# Fitting a nanobody to a helix-turn-helix protein

The surface this nanobody covers centers on a helix, where an exposed tryptophan and tyrosine sit among positively charged arginines. It belongs to a helix-turn-helix domain-containing protein from Actinomycetes.

Target sequence: MTQPNTDAPNANAAPEPPRLFTVTETSERLRVSRWQVYALINRRRLKTIRIGRRRLIAEPDLTALIKELRDEGESL

Starting nanobody: QVQLVESGGGLVQAGDSLRVSCAGSGFTHKFDMMGWFRQAPGKEREFVASIDDDGSTDYADSVRGRFTISRDNAESMMYLQMNSLKPEDTAVYYCAAMVWEDEGDYEWGFKEYWGQGTQVTVSS

Backbone model:
Amino acid sequence: MTQPNTDAPNANAAPEPPRLFTVTETSERLRVSRWQVYALINRRRLKTIRIGRRRLIAEPDLTALIKELRDEGESL
Amino acid sequence: QVQLVESGGGLVQAGDSLRVSCAGSGFTHKFDMMGWFRQAPGKEREFVASIDDDGSTDYADSVRGRFTISRDNAESMMYLQMNSLKPEDTAVYYCAAMVWEDEGDYEWGFKEYWGQGTQVTVSS
Repeated sequence: MTQPNTDAPNANAAPEPPRLFTVTETSERLRVSRWQVYALINRRRLKTIRIGRRRLIAEPDLTALIKELRDEGESL
Repeated sequence: QVQLVESGGGLVQAGDSLRVSCAGSGFTHKFDMMGWFRQAPGKEREFVASIDDDGSTDYADSVRGRFTISRDNAESMMYLQMNSLKPEDTAVYYCAAMVWEDEGDYEWGFKEYWGQGTQVTVSS
């Protein structure tokens, strides 16, 4: 019964399928090295999903990190 | 135990090329990522280049197009070919590796290994 409708406020609806990014794709979006992405993961600032040996980053978690980093820059 | 040892540093003139090498020992032969970092006097250590286990590479903007990272899996070696060197490239260059191991304290167990560094000096 899951509907892929994202227009309405769907706080209680079935989860949207998140886009997943590789570490490489994440580094490109953040404009940092992949080493820095792994450092963020090790410091628990960026959550990952492990599927077998692959580490993937869900789009909501990347978005949250970017917002957090932006907020830190504004408060300086 | 894993150790990384750099070699190949030295004094060169601006515009010269130099290749530095990183040899691994005590190894598992399994790397998630290897890379080069550098630290100039009075500055923070900065990223230079990396190569992962599928051969994908990253470069800092300051070295892109001049430096090439590579590895020789048969010899357990990693290299950094540095062309068109500038005085600004003067630094201690460090080899590093990030390896996922079964560590007891963290879910992911990434362990960082660092070499002792090799000095590269570029004079005018």

Both the structures and the verdicts on whether binding rises, falls or holds are computed, not measured. Numbering is sequential along each chain and follows no antibody scheme. Edited residues are always the binder's, and the residues they touch are the target's.

At the start, the binder's CDR2 loop holds target R34 through D52 and D58, while CDR1, CDR3 and the framework gather around target W35 and Y38. This is the first running best.

## Around target R34, W35 and Y38

The first design is M33->L + W108->G. M33 in CDR1 rests against target R34, W35 and Y38, and W108 in CDR3 against I41, R44 and R55. With the running best as the baseline, the pair keeps predicted affinity about level. L33 retains W35 and Y38, G108 makes no lasting contact, and binder F47 and D58 gain packing. The tryptophan seems dispensable in this pose, though the gains may mask its loss. Ties are not carried forward.

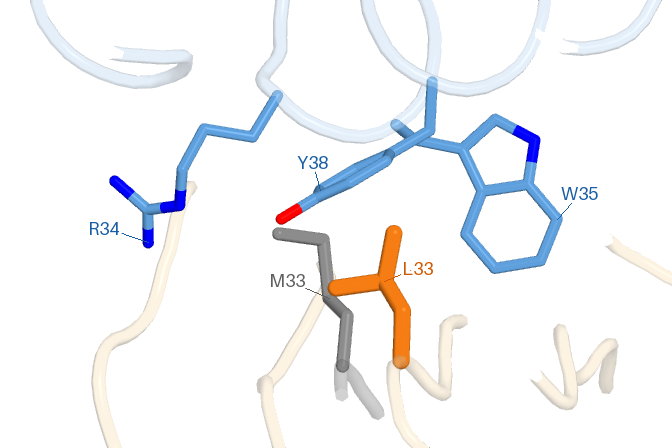
M33->L beside target R34, W35 and Y38, with the old side chain gray, the new one orange and target residues blue. In every panel, a dashed line is a polar contact in that particular model; the text follows the consensus of the predictions, so the two can differ.

Next comes S56->D + A96->F + M98->E. The backbone of S56 in CDR2 hydrogen-bonds to target R34; in CDR3, A96 touches W35, and M98 both W35 and Y38. Once these edits are in, affinity is expected to be lower. No reliable pose emerges, but crowding at 96 or a charge against the aromatic rings could be responsible.

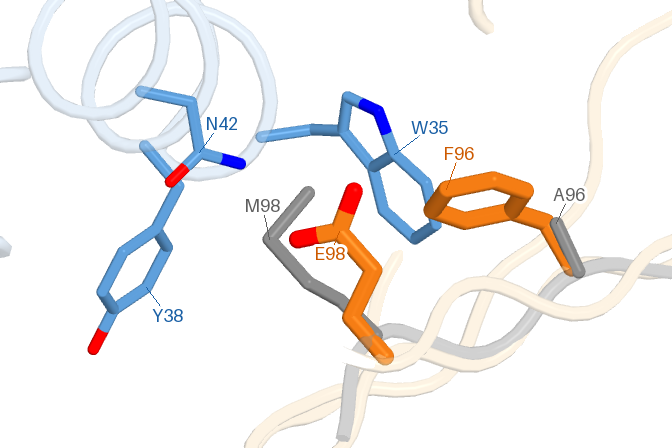
M98->E and A96->F laid onto the earlier pose, near target W35, Y38 and N42.

In M34->F + S56->P + T57->Q, the serine changes along with two peripheral residues: binder M34 grazes target W35, and T57 grazes R34. Predicted affinity stays about the same. So do the contacts, with proline preserving the backbone bond to R34, which suggests the serine side chain matters little.

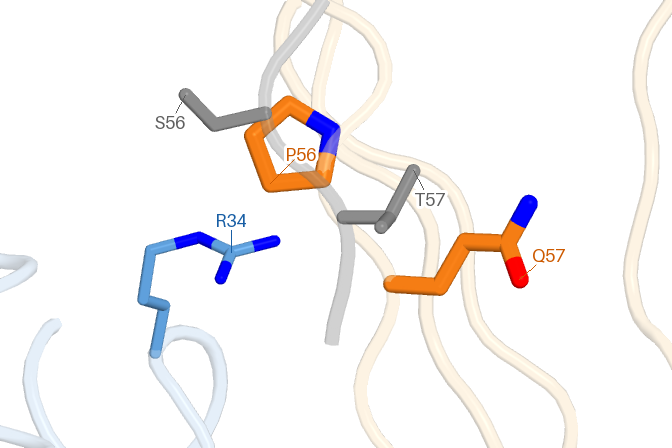
S56->P and T57->Q beside target R34.

S56->Y + D58->Q + A96->W alters the same R34 and W35 contacts at 56 and 96, plus D58, which forms a salt bridge with target R34 and hydrogen-bonds to its backbone. Against the running best, the trio lowers predicted affinity. The binder cannot be placed confidently; lost charge and added bulk are both plausible causes.

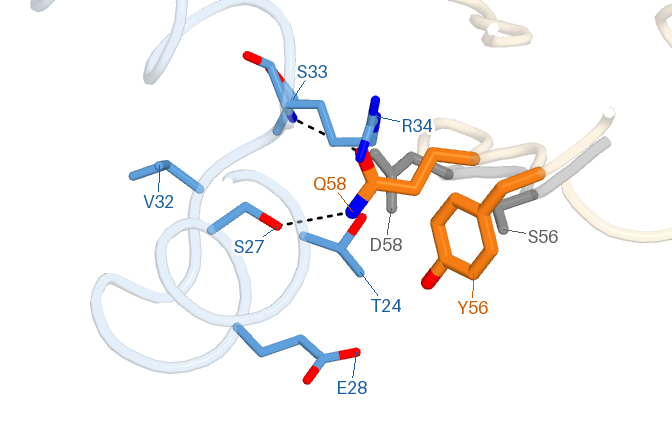
D58->Q and S56->Y near target T24, S33 and R34.

D58->N + W108->F changes that R34 partner and the tryptophan lying against target I41, R44 and R55. With both in place, expected affinity is lower, and the pose is uncertain. Since glycine was tolerated at 108, suspicion falls on neutralizing D58.

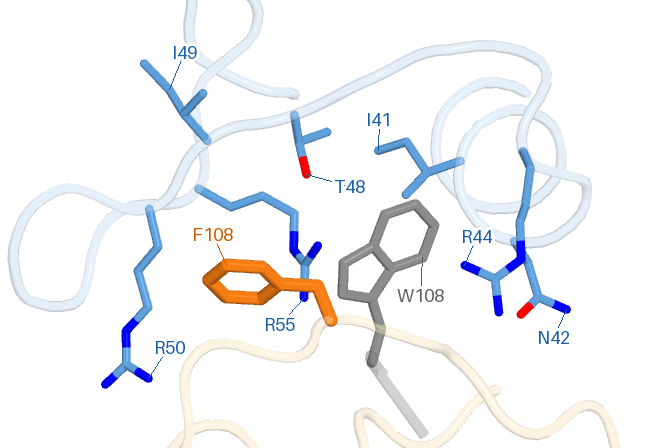
W108->F near target I41, R44 and R55.

M33->Q + D58->E + F110->K replaces the methionine on target R34, W35 and Y38, the aspartate on R34, and a CDR3 ring touching Y38 and N42. Predicted affinity goes down, with no dependable pose. Glutamate keeps the charge but may be too long, and the other edits put polar groups where hydrophobic ones sat.

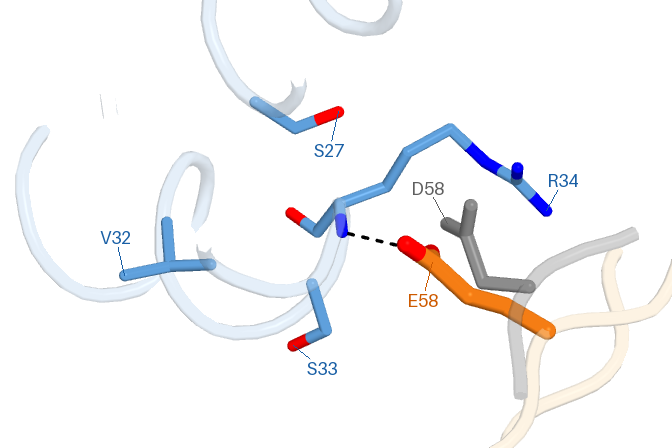
D58->E near target S33 and R34.

M33->W + S56->Y + M98->L swaps both methionines covering target W35 and Y38, along with the serine bonded to R34. Relative to the running best, this lowers modelled affinity. The pose is unresolved, so a poor fit for the larger rings is only a guess.

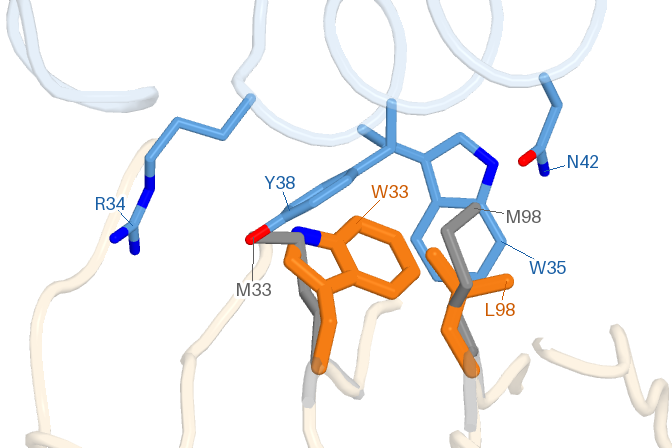
M33->W and M98->L laid onto the earlier pose, near target R34, W35 and Y38.

M33->L + W100->P + Y106->F revisits the methionine on the target helix and adds two CDR3 sites: W100 brushes target R55, and Y106 has no regular partner. With these edits in, expected affinity is essentially unchanged. L33 again holds W35 and Y38, while P100 and F106 make no stable contact, so little seems to be at stake there. The start remains the running best.

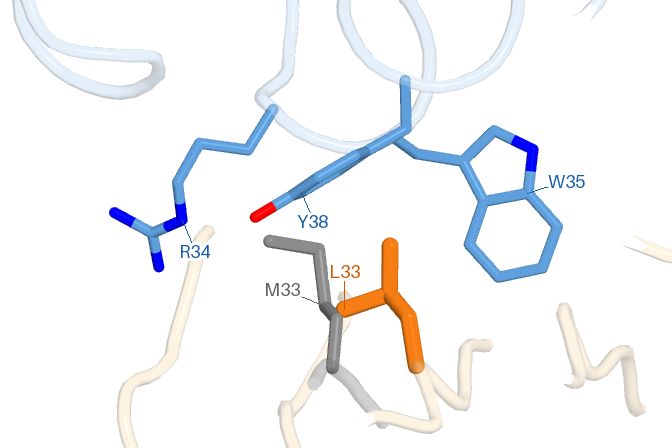
M33->L beside target R34, W35 and Y38.

## Along the helix and the neighboring strands

S56->N + M98->Y + F110->V edits the serine bonded to target R34, the methionine on W35 and Y38, and the phenylalanine on Y38 and N42. Predicted affinity goes up sharply, and this becomes the running best.

The pose shifts. Y98 spans target W35, Y38, A39 and N42. V110 touches Y38, I41 and N42, hydrogen-bonding to N42 through its backbone, and N56 leans on R34. Binder W100 and E107 also reach target T48. A ring at 98 and a smaller neighbor at 110 may seat CDR3 better along the helix, but no edit can take the credit alone.

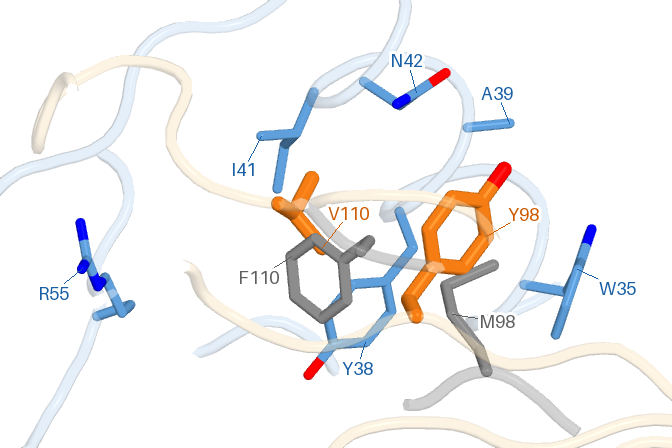
M98->Y and F110->V against target W35, Y38, A39, I41 and N42.

On that background comes D32->E + M33->L in CDR1, where D32 touches target Y38 and M33 touches R34, W35 and Y38. The pair raises predicted affinity over the running best and is carried forward. E32 hydrogen-bonds to Y38 and forms salt bridges with R50 and R55, while L33 keeps the methionine's partners. Glutamate's extra reach is the likelier cause, as earlier designs containing L33 only tied.

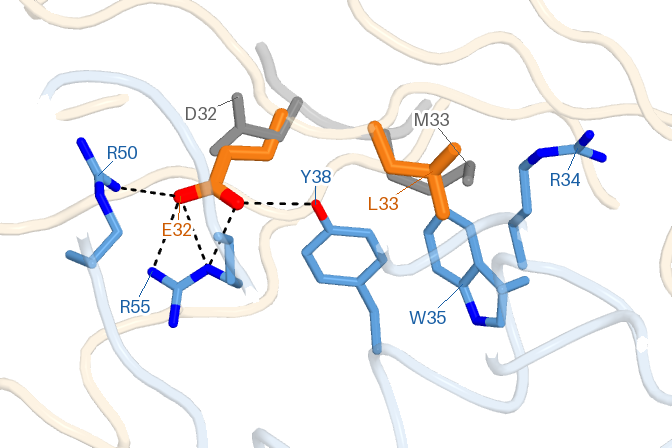
M33->L and D32->E with target R34, W35, Y38, R50 and R55.

E32->P + Y98->F changes the glutamate bridging target R50 and R55 and the tyrosine lying along the helix. Once both are in, expected affinity is lower. F98 keeps the tyrosine's partners, but P32 merely rests on Y38. The missing salt bridges and hydrogen bond probably matter, although CDR3 contacts also rearrange.

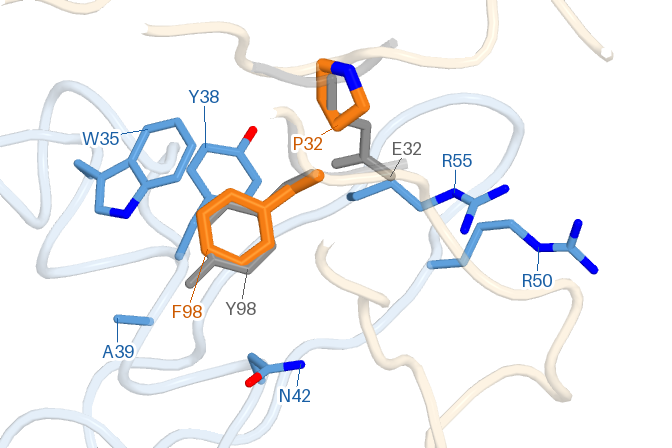
Y98->F and E32->P near target W35, Y38, N42, R50 and R55.

## CDR3 and its neighbors at the interface

D102->G + G104->S alters two CDR3 residues with no persistent target contact. Predicted affinity goes up, giving a new running best. Neither new residue engages the target; elsewhere, binder T57 gains a backbone hydrogen bond to target R34, and W108 leaves target L46. The contacts do not clearly explain the gain, which might reflect loop shape.

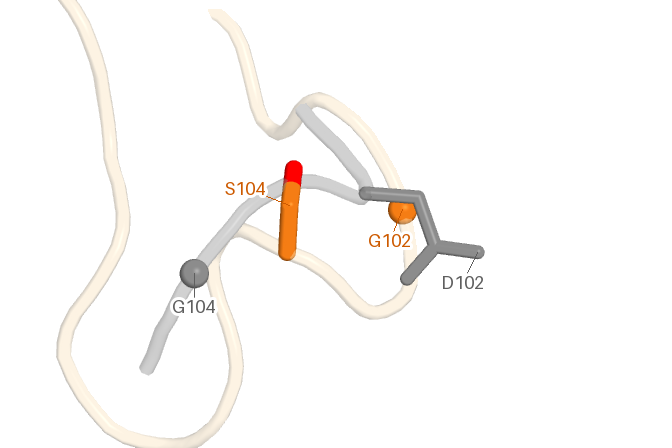
D102->G and G104->S, with no target residue close enough to draw.

In N56->D + A96->V + E107->D, N56 starts against target R34, A96 against W35, and E107 without a steady partner. Compared with the running best, these edits greatly lower predicted affinity. D107 gains backbone bonds to T48 and V96 still meets W35, but D56 only grazes R34, and binder L33 and D58 lose their packing on it. Loosening around this arginine may outweigh the new bonds.

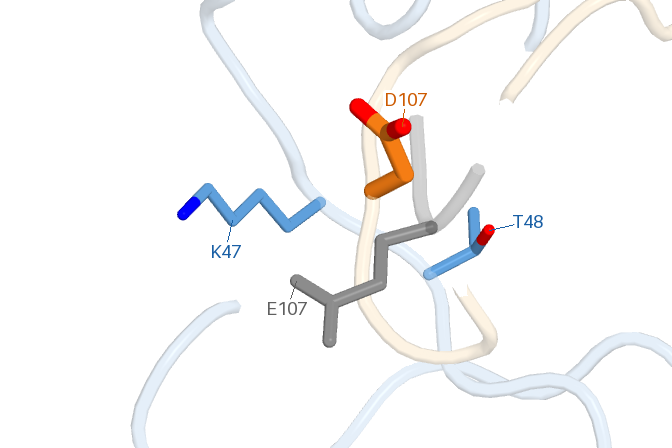
E107->D near target K47 and T48.

E32->M + Y98->N replaces the partner of target Y38, R50 and R55 and the ring reaching from W35 to N42. With this pair in the sequence, expected affinity is far lower. M32 retains only packing on Y38, and N98 misses A39 and N42. Losing charge pairing and helix coverage together is the likely cost.

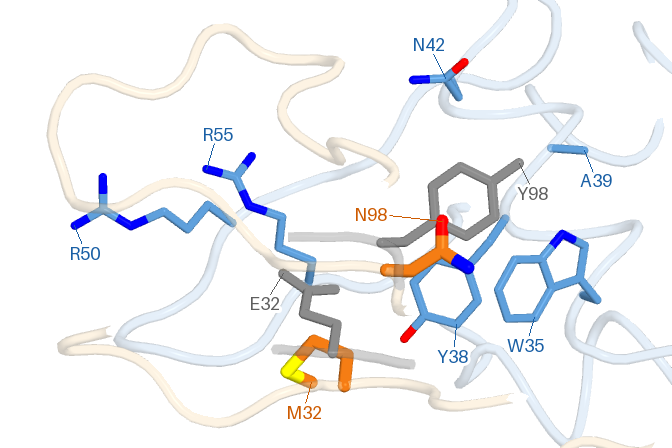
Y98->N and E32->M near target W35, Y38, A39, N42, R50 and R55.

L33->A + A97->G + W108->D involves the leucine on target R34, W35 and Y38, an alanine skimming W35, and the tryptophan now on R44 and K47. Predicted affinity goes down steeply. A33 loses R34, D108 only brushes T48, and binder E32 loses both salt bridges. Smaller side chains may leave the surrounding contacts unsupported.

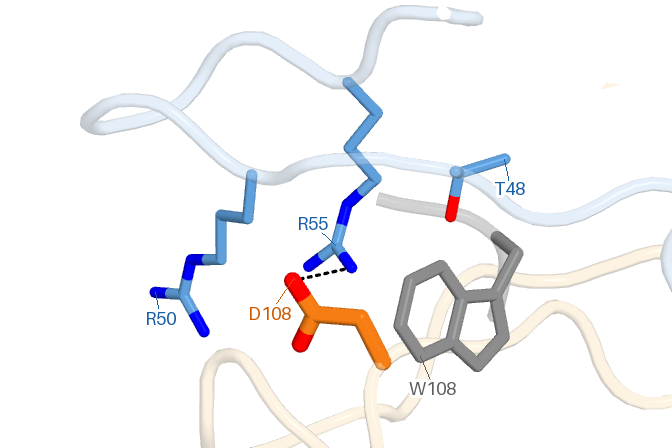
W108->D, with the old binder laid onto the new pose, near target T48, R50 and R55.

A97->M + E112->V changes two CDR3 residues that lightly touch target W35, with E112 also grazing N42. Against the running best, this lowers computed affinity. V112 settles on W35 and M97 stays peripheral, but binder Y98 loses target A39, perhaps because its ring is nudged aside.

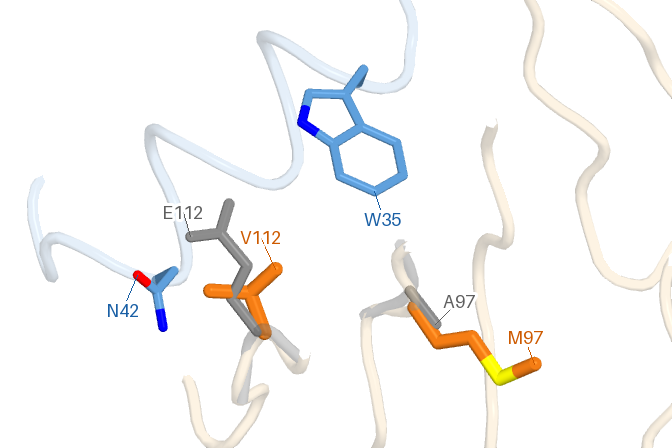
E112->V and A97->M near target W35 and N42.

D52->S + Y98->S puts serine in place of a salt-bridge partner of target R34 and the ring covering W35, Y38, A39 and N42. Once both are in, expected affinity is much lower. No trustworthy pose remains, plausibly because serine supplies neither the charge nor the broad surface.

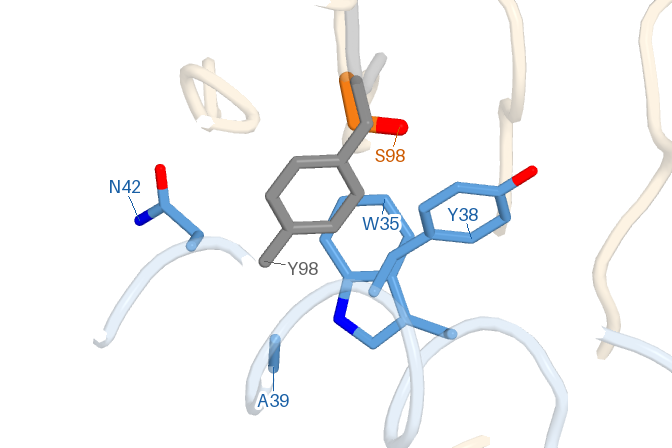
Y98->S near target W35, Y38, A39 and N42.

## The whole interface

The best design overall carries D32->E + M33->L + S56->N + M98->Y + D102->G + G104->S + F110->V. Its predicted affinity is far above the start's, and its interface is modelled with confidence.

Final nanobody: QVQLVESGGGLVQAGDSLRVSCAGSGFTHKFELMGWFRQAPGKEREFVASIDDDGNTDYADSVRGRFTISRDNAESMMYLQMNSLKPEDTAVYYCAAYVWEGESDYEWGVKEYWGQGTQVTVSS

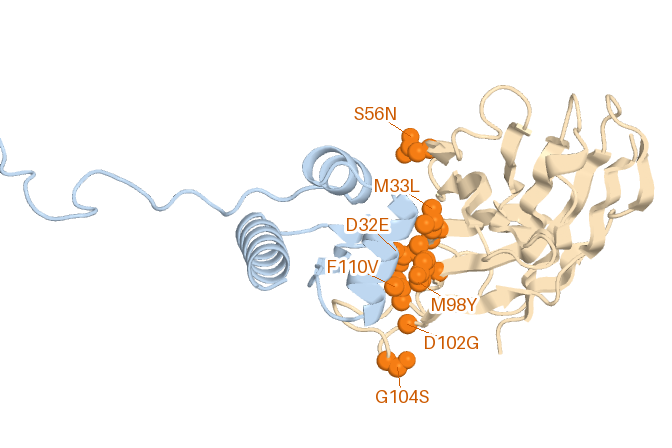
The final complex, with the target pale blue, the binder pale orange and side chains that differ from the start as orange spheres.

The predictions favor a hydrophobic center flanked by well-placed acids. Binder D52 and D58 pair with target R34, and a glutamate at binder position 32 reaches target Y38, R50 and R55. Between them, the target helix suits an aromatic ring at 98, leucine at 33, valine at 110 and a small alanine at 96, with framework F37 and F47 against target W35. At the edge, binder W100 and W108 lie against basic side chains, and the G102 and S104 pair helps without steady contact.

The predictions disfavor designs that remove those acids, shrink the side chains at 33 and 98 or make them strongly polar, or enlarge 96. Because these edits came in groups, each warning is an inference from the combinations tried.